The target was the H/ACA RNA-protein complex protein Gar1 from a Candidatus Bathyarchaeota archaeon.

Target sequence: MLGVILKVKGAIKIGKIVLKTLTNHLVAEAYEIPRIYELVYNKNGEEIGMVIDILGNVNTPFLTIKPSDRYKYKVNKLVGEDIFAIRFKGKPKQYNRSP

Starting antibody Fv, numbered sequentially along its heavy (H:) and light (L:) chains: VH: EVQLVQSGPELKKPGASVKVSCKASGYTLTDHMMNWVRQAPGQGLEWMGWIHAGGNVPTYADDFKGRFVFSLDTSVSTAYLQISSLKAEDTAVYYCERSLGSDNWGQGTLVTVSS VL: DIQVTQSPSSLSASVGDRVTITCITSTDSGEDINWYQQKPGKVPKLLISGASDLEPGVPSRFSGSGSGTDFTLTISSLQPEDVATYYCLQLENFRATFGQGTKVEIK

Here is the predicted structure of the unmutated complex.
Amino acid sequence: MLGVILKVKGAIKIGKIVLKTLTNHLVAEAYEIPRIYELVYNKNGEEIGMVIDILGNVNTPFLTIKPSDRYKYKVNKLVGEDIFAIRFKGKPKQYNRSP
Amino acid sequence: EVQLVQSGPELKKPGASVKVSCKASGYTLTDHMMNWVRQAPGQGLEWMGWIHAGGNVPTYADDFKGRFVFSLDTSVSTAYLQISSLKAEDTAVYYCERSLGSDNWGQGTLVTVSS
Amino acid sequence: DIQVTQSPSSLSASVGDRVTITCITSTDSGEDINWYQQKPGKVPKLLISGASDLEPGVPSRFSGSGSGTDFTLTISSLQPEDVATYYCLQLENFRATFGQGTKVEIK
Repeated sequence: MLGVILKVKGAIKIGKIVLKTLTNHLVAEAYEIPRIYELVYNKNGEEIGMVIDILGNVNTPFLTIKPSDRYKYKVNKLVGEDIFAIRFKGKPKQYNRSP
Repeated sequence: EVQLVQSGPELKKPGASVKVSCKASGYTLTDHMMNWVRQAPGQGLEWMGWIHAGGNVPTYADDFKGRFVFSLDTSVSTAYLQISSLKAEDTAVYYCERSLGSDNWGQGTLVTVSS
Repeated sequence: DIQVTQSPSSLSASVGDRVTITCITSTDSGEDINWYQQKPGKVPKLLISGASDLEPGVPSRFSGSGSGTDFTLTISSLQPEDVATYYCLQLENFRATFGQGTKVEIK
């Protein structure tokens, strides 16, 4: 499974969704740090949301994700799913912020 | 609202080239994948691949590696499909579609390849 | 090497009939199947995402079911405006594969 994912240039696994919030957002453990407002995709390449915040520290970063309109009433289906970004080359920055 | 407006129909001879345009409005072109889908007359839909500015290297379905080239001009919010060395079997309607599995399609561009 | 096979390739039914279209995938798709409707001369329209999630504005006579490799689109009571070709679409690993389509006509 993972080896097939690496065939798509520019698409990289950036995290895994671990929970949903009471405000209908998703929290993901981050493996790679995206940009604020970067779109995120599921393993199939469907758009599932947008990064709206990056939390935690360099060793344990987390992402807050606003779900797409297609998923806003079914966000629980996304918990446990790997998430992907299509990335420009560049060095992501780490920072704390609240929504 | 999201709109994808494609260029008009093309009549070409075998061996020629064609460039189909797909102008995007109502969103930022560089944020989303742009898919291309082919439909030959009386035939089913065929996914051709996608392009995204972030990757800047298109992904092609196996049957479309070679003569088919996707590109973007972000200054005019437009995606392009170029087909070189046209063959009769390239006669089809070509659709652009924003993102995989979406409901945002261009109106289609008929390309007819006839001697 | 993903293959998506629809059946039947065409059918003819009366208004009010129950219509069933099947989609079989060569790989386990989970619930990652979409269904599209294409009326003659029109662009495809998304009816169902995620095997069973009806898109907004789609009549409730349309339903989808299945998981894994076997999927079904059902029209519970066929209407004249449902004359169209129906396609299933498998999404996997940033790639898409359409079934060959099922043409539905009124007899």

Every structure, and every gain, loss or neutral effect described here, was estimated by computation rather than measured.

## Step 1: H:Gly55

Threonine went in place of H:Gly55, a CDR-H2 residue that brushed the target's Gly10, Ile86 and Arg87. The result was a large predicted loss. No reliable binding pose emerged, perhaps because the loop needed glycine's small size or backbone flexibility.

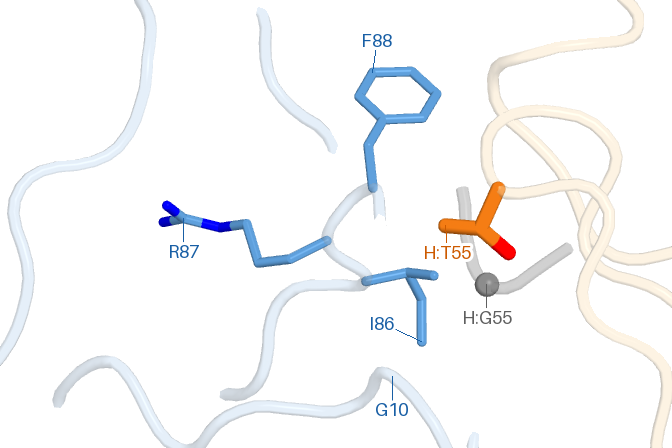
Threonine (orange) in place of H:Gly55 (gray), with target Gly10, Ile86, Arg87 and Phe88 (blue). Each close-up shows one of several predicted models, with close polar atoms joined by dashes; only those that persist from model to model count as bonds in the text.

## Step 2: L:Asn93

In CDR-L3, L:Asn93 lightly touched target Val8, Lys43 and Asn44. Glycine in its place was predicted to be tolerated, with little change, and the starting design remained the template. Glycine kept those faint contacts, suggesting that the amide added little here. Elsewhere, H:Gly54 gained a backbone hydrogen bond with target Phe88.

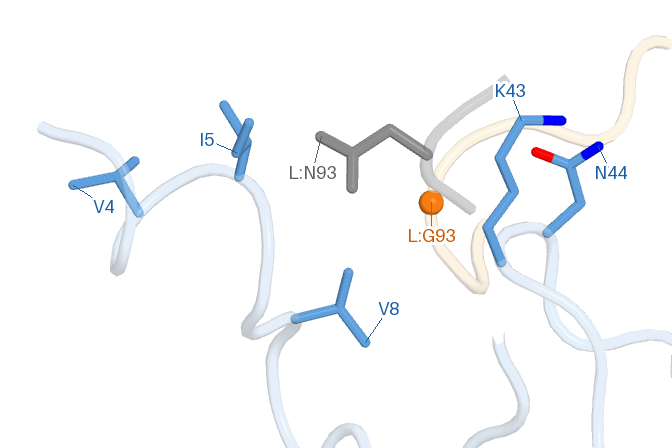
Glycine in place of L:Asn93, with target Val8, Lys43 and Asn44.

## Step 3: L:Arg95

Isoleucine was tried in place of L:Arg95, which only grazed target Asn44. The replacement was predicted to be damaging. The complex could not be modelled with confidence, which so marginal a contact did not explain.

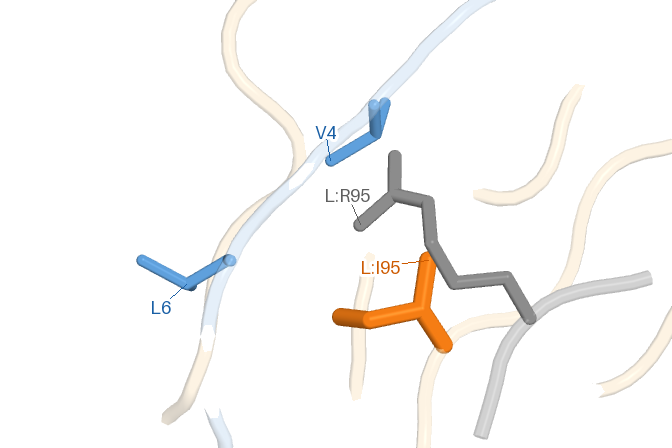
Isoleucine in place of L:Arg95, with target Val4 and Leu6.

## Step 4: L:Asn93

This step put isoleucine in place of L:Asn93, at the fringe of target Val8, Lys43 and Asn44. A large predicted loss followed. The binding pose became uncertain, and a β-branched side chain may have suited this loop less well than asparagine or glycine.

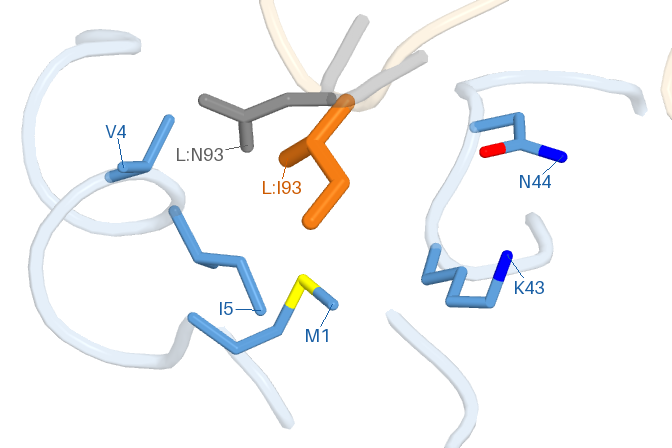
Isoleucine in place of L:Asn93, laid onto the template's pose, with target Val4, Lys43 and Asn44.

## Step 5: H:Asp31

H:Asp31 in CDR-H1 hydrogen-bonded through its backbone to target Tyr41. Leucine in its place was predicted to be advantageous, and this design became the template.

The leucine rested lightly against target Tyr37, Leu39, Tyr41 and Met50, a largely hydrophobic patch that probably suited it better than a carboxylate. The H:Gly54 backbone bond with target Phe88 also appeared. The gain came despite H:His32 losing its packing on target Glu47 and L:Asp32 its salt bridge with target Lys43.

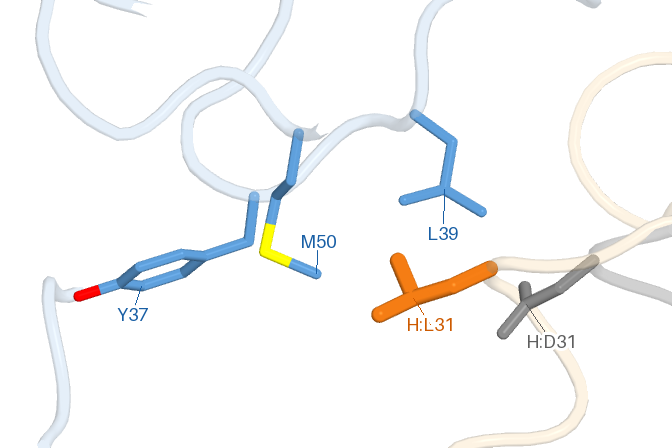
Leucine in place of H:Asp31, with target Tyr37, Leu39 and Met50.

## Step 6: L:Asn93

Glycine was again tried in place of L:Asn93, whose backbone now hydrogen-bonded to target Asn44. On this template it gave a predicted loss. The bond survived and L:Asp32 regained its salt bridge with target Lys43, so the contacts did not account for the result. The same replacement evidently depended on its background.

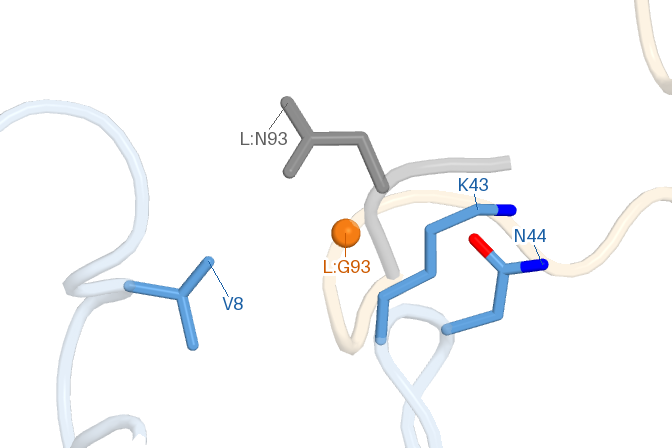
Glycine in place of L:Asn93, with target Val8, Lys43 and Asn44.

## Step 7: H:Val57

Alanine went in place of H:Val57, a CDR-H2 residue with no stable target contact in this template. This brought a predicted gain and was carried forward alongside H:Leu31. Alanine made no lasting contact either, so any benefit was presumably indirect, perhaps through the loop's shape.

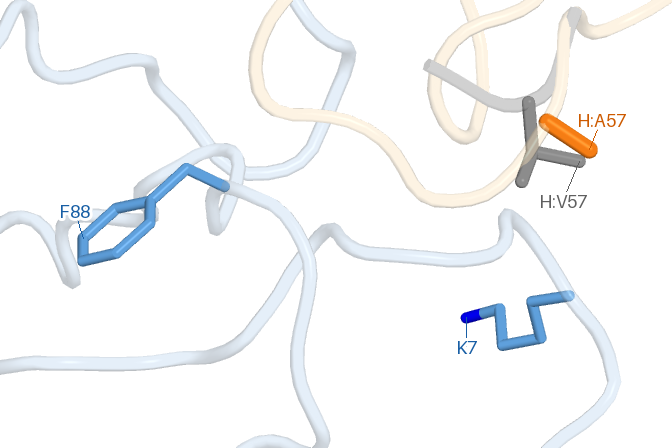
Alanine in place of H:Val57, with target Lys7 and Phe88.

## Step 8: H:Gly55

H:Gly55 now skimmed target Ile86 and Arg87. Threonine in its place was predicted to be damaging, though less so than in step 1. It packed against target Gly10, H:Asn56 settled against target Phe88, and the salt bridge from L:Asp32 to target Lys43 returned. These additions apparently could not offset the cost of losing glycine.

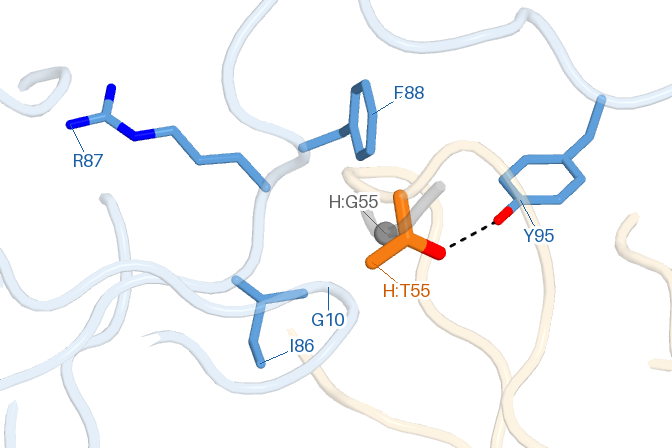
Threonine in place of H:Gly55, with target Gly10, Ile86, Arg87 and Phe88.

## Step 9: L:Glu92

Arginine in place of L:Glu92 reversed the charge of a CDR-L3 residue just within reach of target Asn44. The predicted effect was neutral, and the template was kept. Arginine was equally peripheral, which probably explained the tolerance.

Elsewhere, H:Trp50 packed against target Gly10 and H:Asn56 against target Phe88. However, H:Lys65 approached the like-charged target Lys9, and L:Asn93 lost its backbone bond to target Asn44.

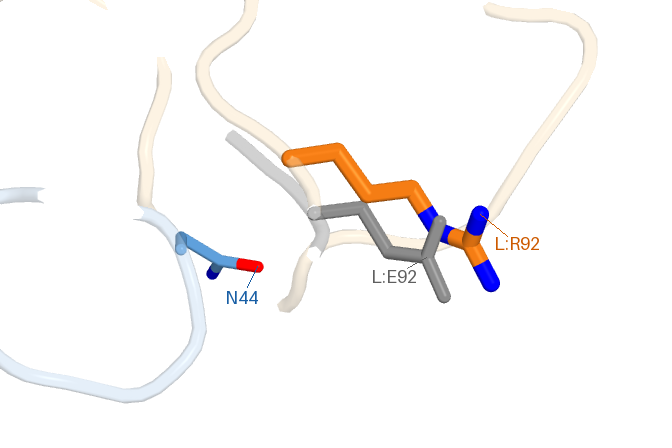
Arginine in place of L:Glu92, with target Asn44.

## Step 10: H:Leu100

In CDR-H3, H:Leu100 lay against target Gly45. Isoleucine in its place produced a predicted loss. The isomer only grazed target Asn44, Gly45 and Glu46, suggesting that branching nearer the backbone fitted this loop poorly. L:Ser49 also lost its packing on target Arg70, and L:Asn93 its bond to target Asn44. Contacts gained by H:Leu31, L:Asp32 and L:Leu91 did not compensate.

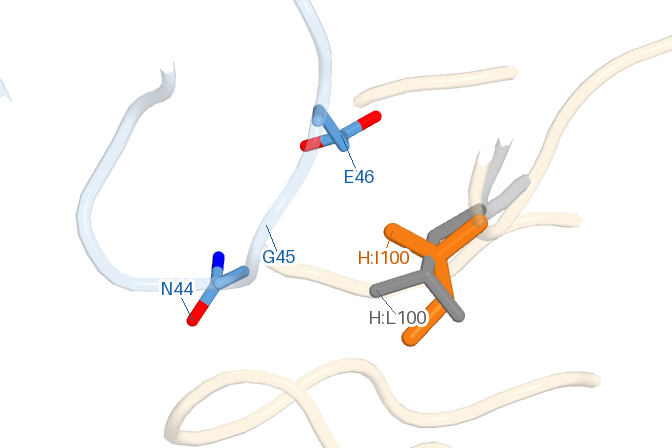
Isoleucine in place of H:Leu100, with target Asn44, Gly45 and Glu46.

## Step 11: L:Ile33

Valine was placed at L:Ile33, a CDR-L1 position without persistent target contacts. The replacement was predicted to be damaging. Valine also stayed clear of the target, so the cause may have been poorer packing within the antibody.

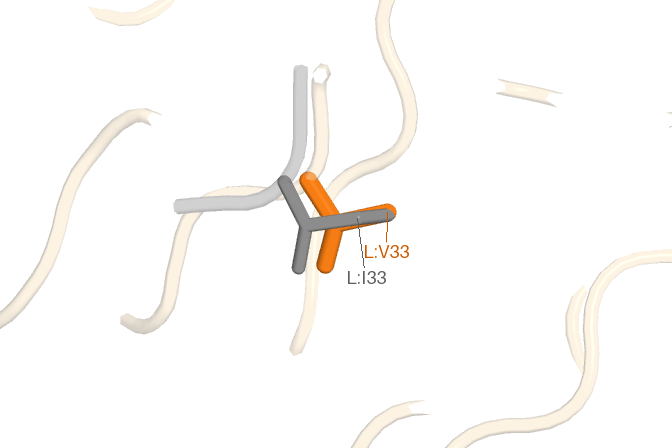
Valine in place of L:Ile33, with no target residue close enough to draw.

## Step 12: H:Thr59

H:Thr59 in CDR-H2 made a glancing contact with target Val8. Asparagine in its place was predicted to be tolerated, leaving the template unchanged. It hydrogen-bonded to the backbone of target Lys9, and H:Asn56 packed against target Phe88. The new bond may have done little more than replace bonds to water.

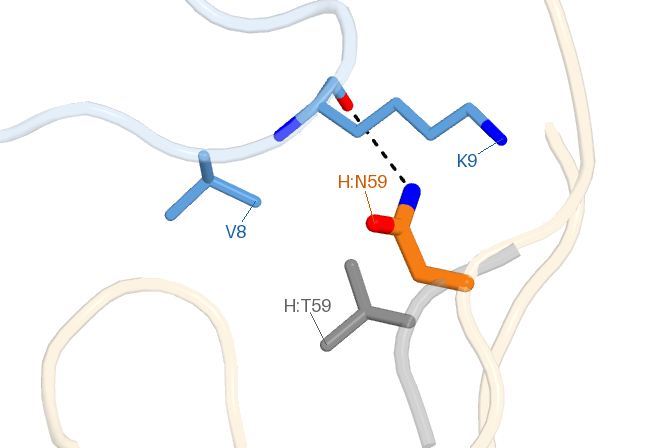
Asparagine in place of H:Thr59, with target Val8 and Lys9.

## Step 13: H:Ser99

Arginine went in place of H:Ser99, a CDR-H3 residue that packed against and hydrogen-bonded to target Glu47. The outcome was a predicted loss. Arginine formed a salt bridge with Glu47, and H:Asn56 again met target Phe88. But the new positive charge also lay near target Arg70, and repulsion may have outweighed the bridge.

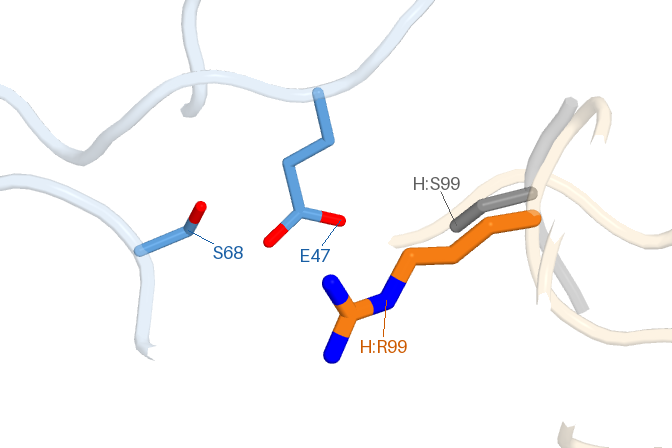
Arginine in place of H:Ser99, with target Glu47 and Ser68.

## Step 14: H:Ser99

Glutamate was tried in place of H:Ser99, still the partner of target Glu47. It was predicted to be advantageous and joined H:Leu31 and H:Ala57 in the template.

Glutamate packed against target Tyr41 and hydrogen-bonded to it, which probably outweighed lying near the like-charged Glu47. L:Ser29 gained a backbone bond to target Asn44, and H:Asn56 packed against target Phe88. Meanwhile, H:Leu31 lost packing on target Leu39, and H:His32 its hydrogen bond to target Glu47.

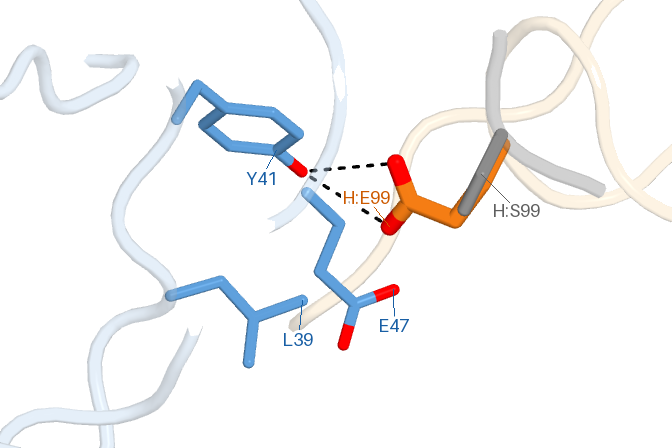
Glutamate in place of H:Ser99, with target Leu39, Tyr41 and Glu47.

## Step 15: L:Phe94

L:Phe94 in CDR-L3 nestled among target Val8, Ala11, Tyr41, Lys43, Gly45 and Phe84, with a backbone hydrogen bond to Asn44. Tyrosine in its place was predicted to be severely damaging. No dependable pose was found. The snug, partly hydrophobic pocket probably lacked room or a polar partner for the hydroxyl.

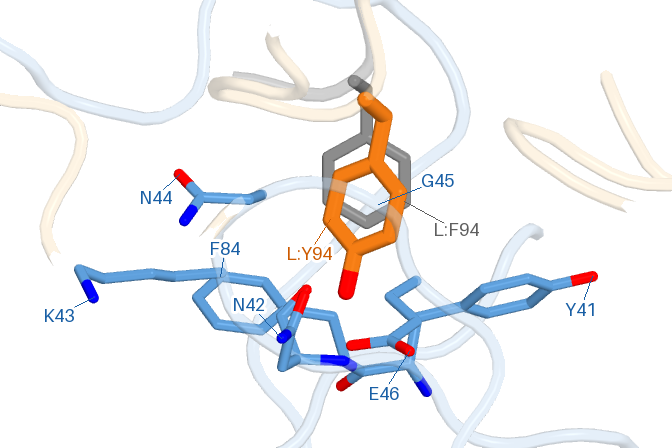
Tyrosine in place of L:Phe94, laid onto the template's pose, with target Tyr41, Lys43, Asn44, Gly45 and Phe84.

## Step 16: H:Gly55

Phenylalanine went in place of H:Gly55, which lightly touched target Gly10, Ile86, Arg87 and Phe88. The predicted loss was large. The pose could not be assigned confidently, and, as with threonine, the side chain may have crowded the site or strained the loop.

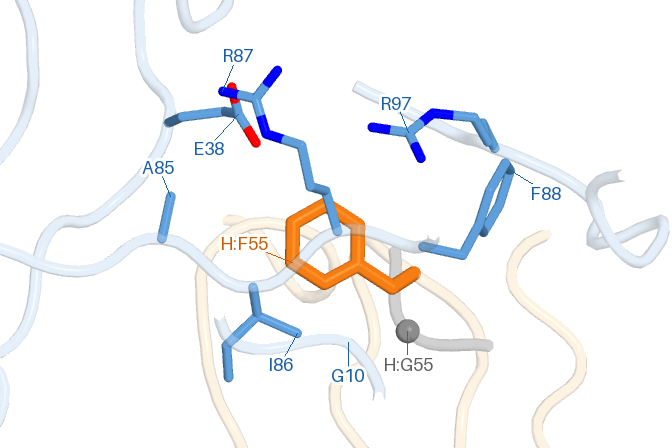
Phenylalanine in place of H:Gly55, laid onto the template's pose, with target Gly10, Ile86, Arg87 and Phe88.

## The resulting design

The best design came from step 14 and carried H:Leu31, H:Ala57 and H:Glu99. It showed a large predicted gain over the start, with a confidently modelled interface.

Final sequence: VH: EVQLVQSGPELKKPGASVKVSCKASGYTLTLHMMNWVRQAPGQGLEWMGWIHAGGNAPTYADDFKGRFVFSLDTSVSTAYLQISSLKAEDTAVYYCERELGSDNWGQGTLVTVSS VL: DIQVTQSPSSLSASVGDRVTITCITSTDSGEDINWYQQKPGKVPKLLISGASDLEPGVPSRFSGSGSGTDFTLTISSLQPEDVATYYCLQLENFRATFGQGTKVEIK

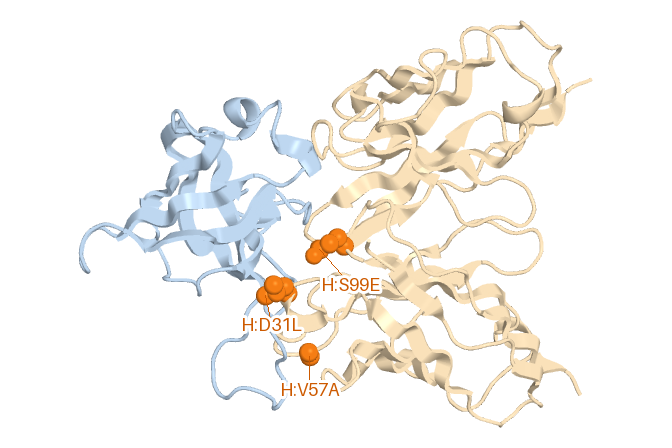
The final complex, with the target pale blue, the binder pale orange and side chains differing from the start as orange spheres.

The predictions favored phenylalanine at L:94, in the pocket lined by target Val8, Ala11, Tyr41 and Phe84, and leucine at H:100 against target Gly45. Target Tyr41 was best served by glutamate at H:99, with H:Met33 packing alongside. Leucine at H:31 was preferred to aspartate near the hydrophobic patch around target Leu39.

In CDR-H2, the predictions favored glycine at H:55 and alanine at H:57, while H:Trp50, H:His52, H:Gly54 and H:Asn56 engaged target Ile86 and Phe88. The modelled interface also included hydrogen bonds from L:Ser29 and L:Asp32 to target Asn44 and from H:Gly101 to target Arg70, plus salt bridges from L:Asp53 to target Lys74 and Lys77, though none of these positions was varied.

The predictions argued against a hydroxyl on L:Phe94, added bulk at H:55, arginine at H:99, isoleucine at H:100, and the replacements tried at L:Ile33, L:Asn93 and L:Arg95. L:92 and H:59 accepted change without benefit, and an extra hydrogen bond or salt bridge did not by itself bring a predicted gain.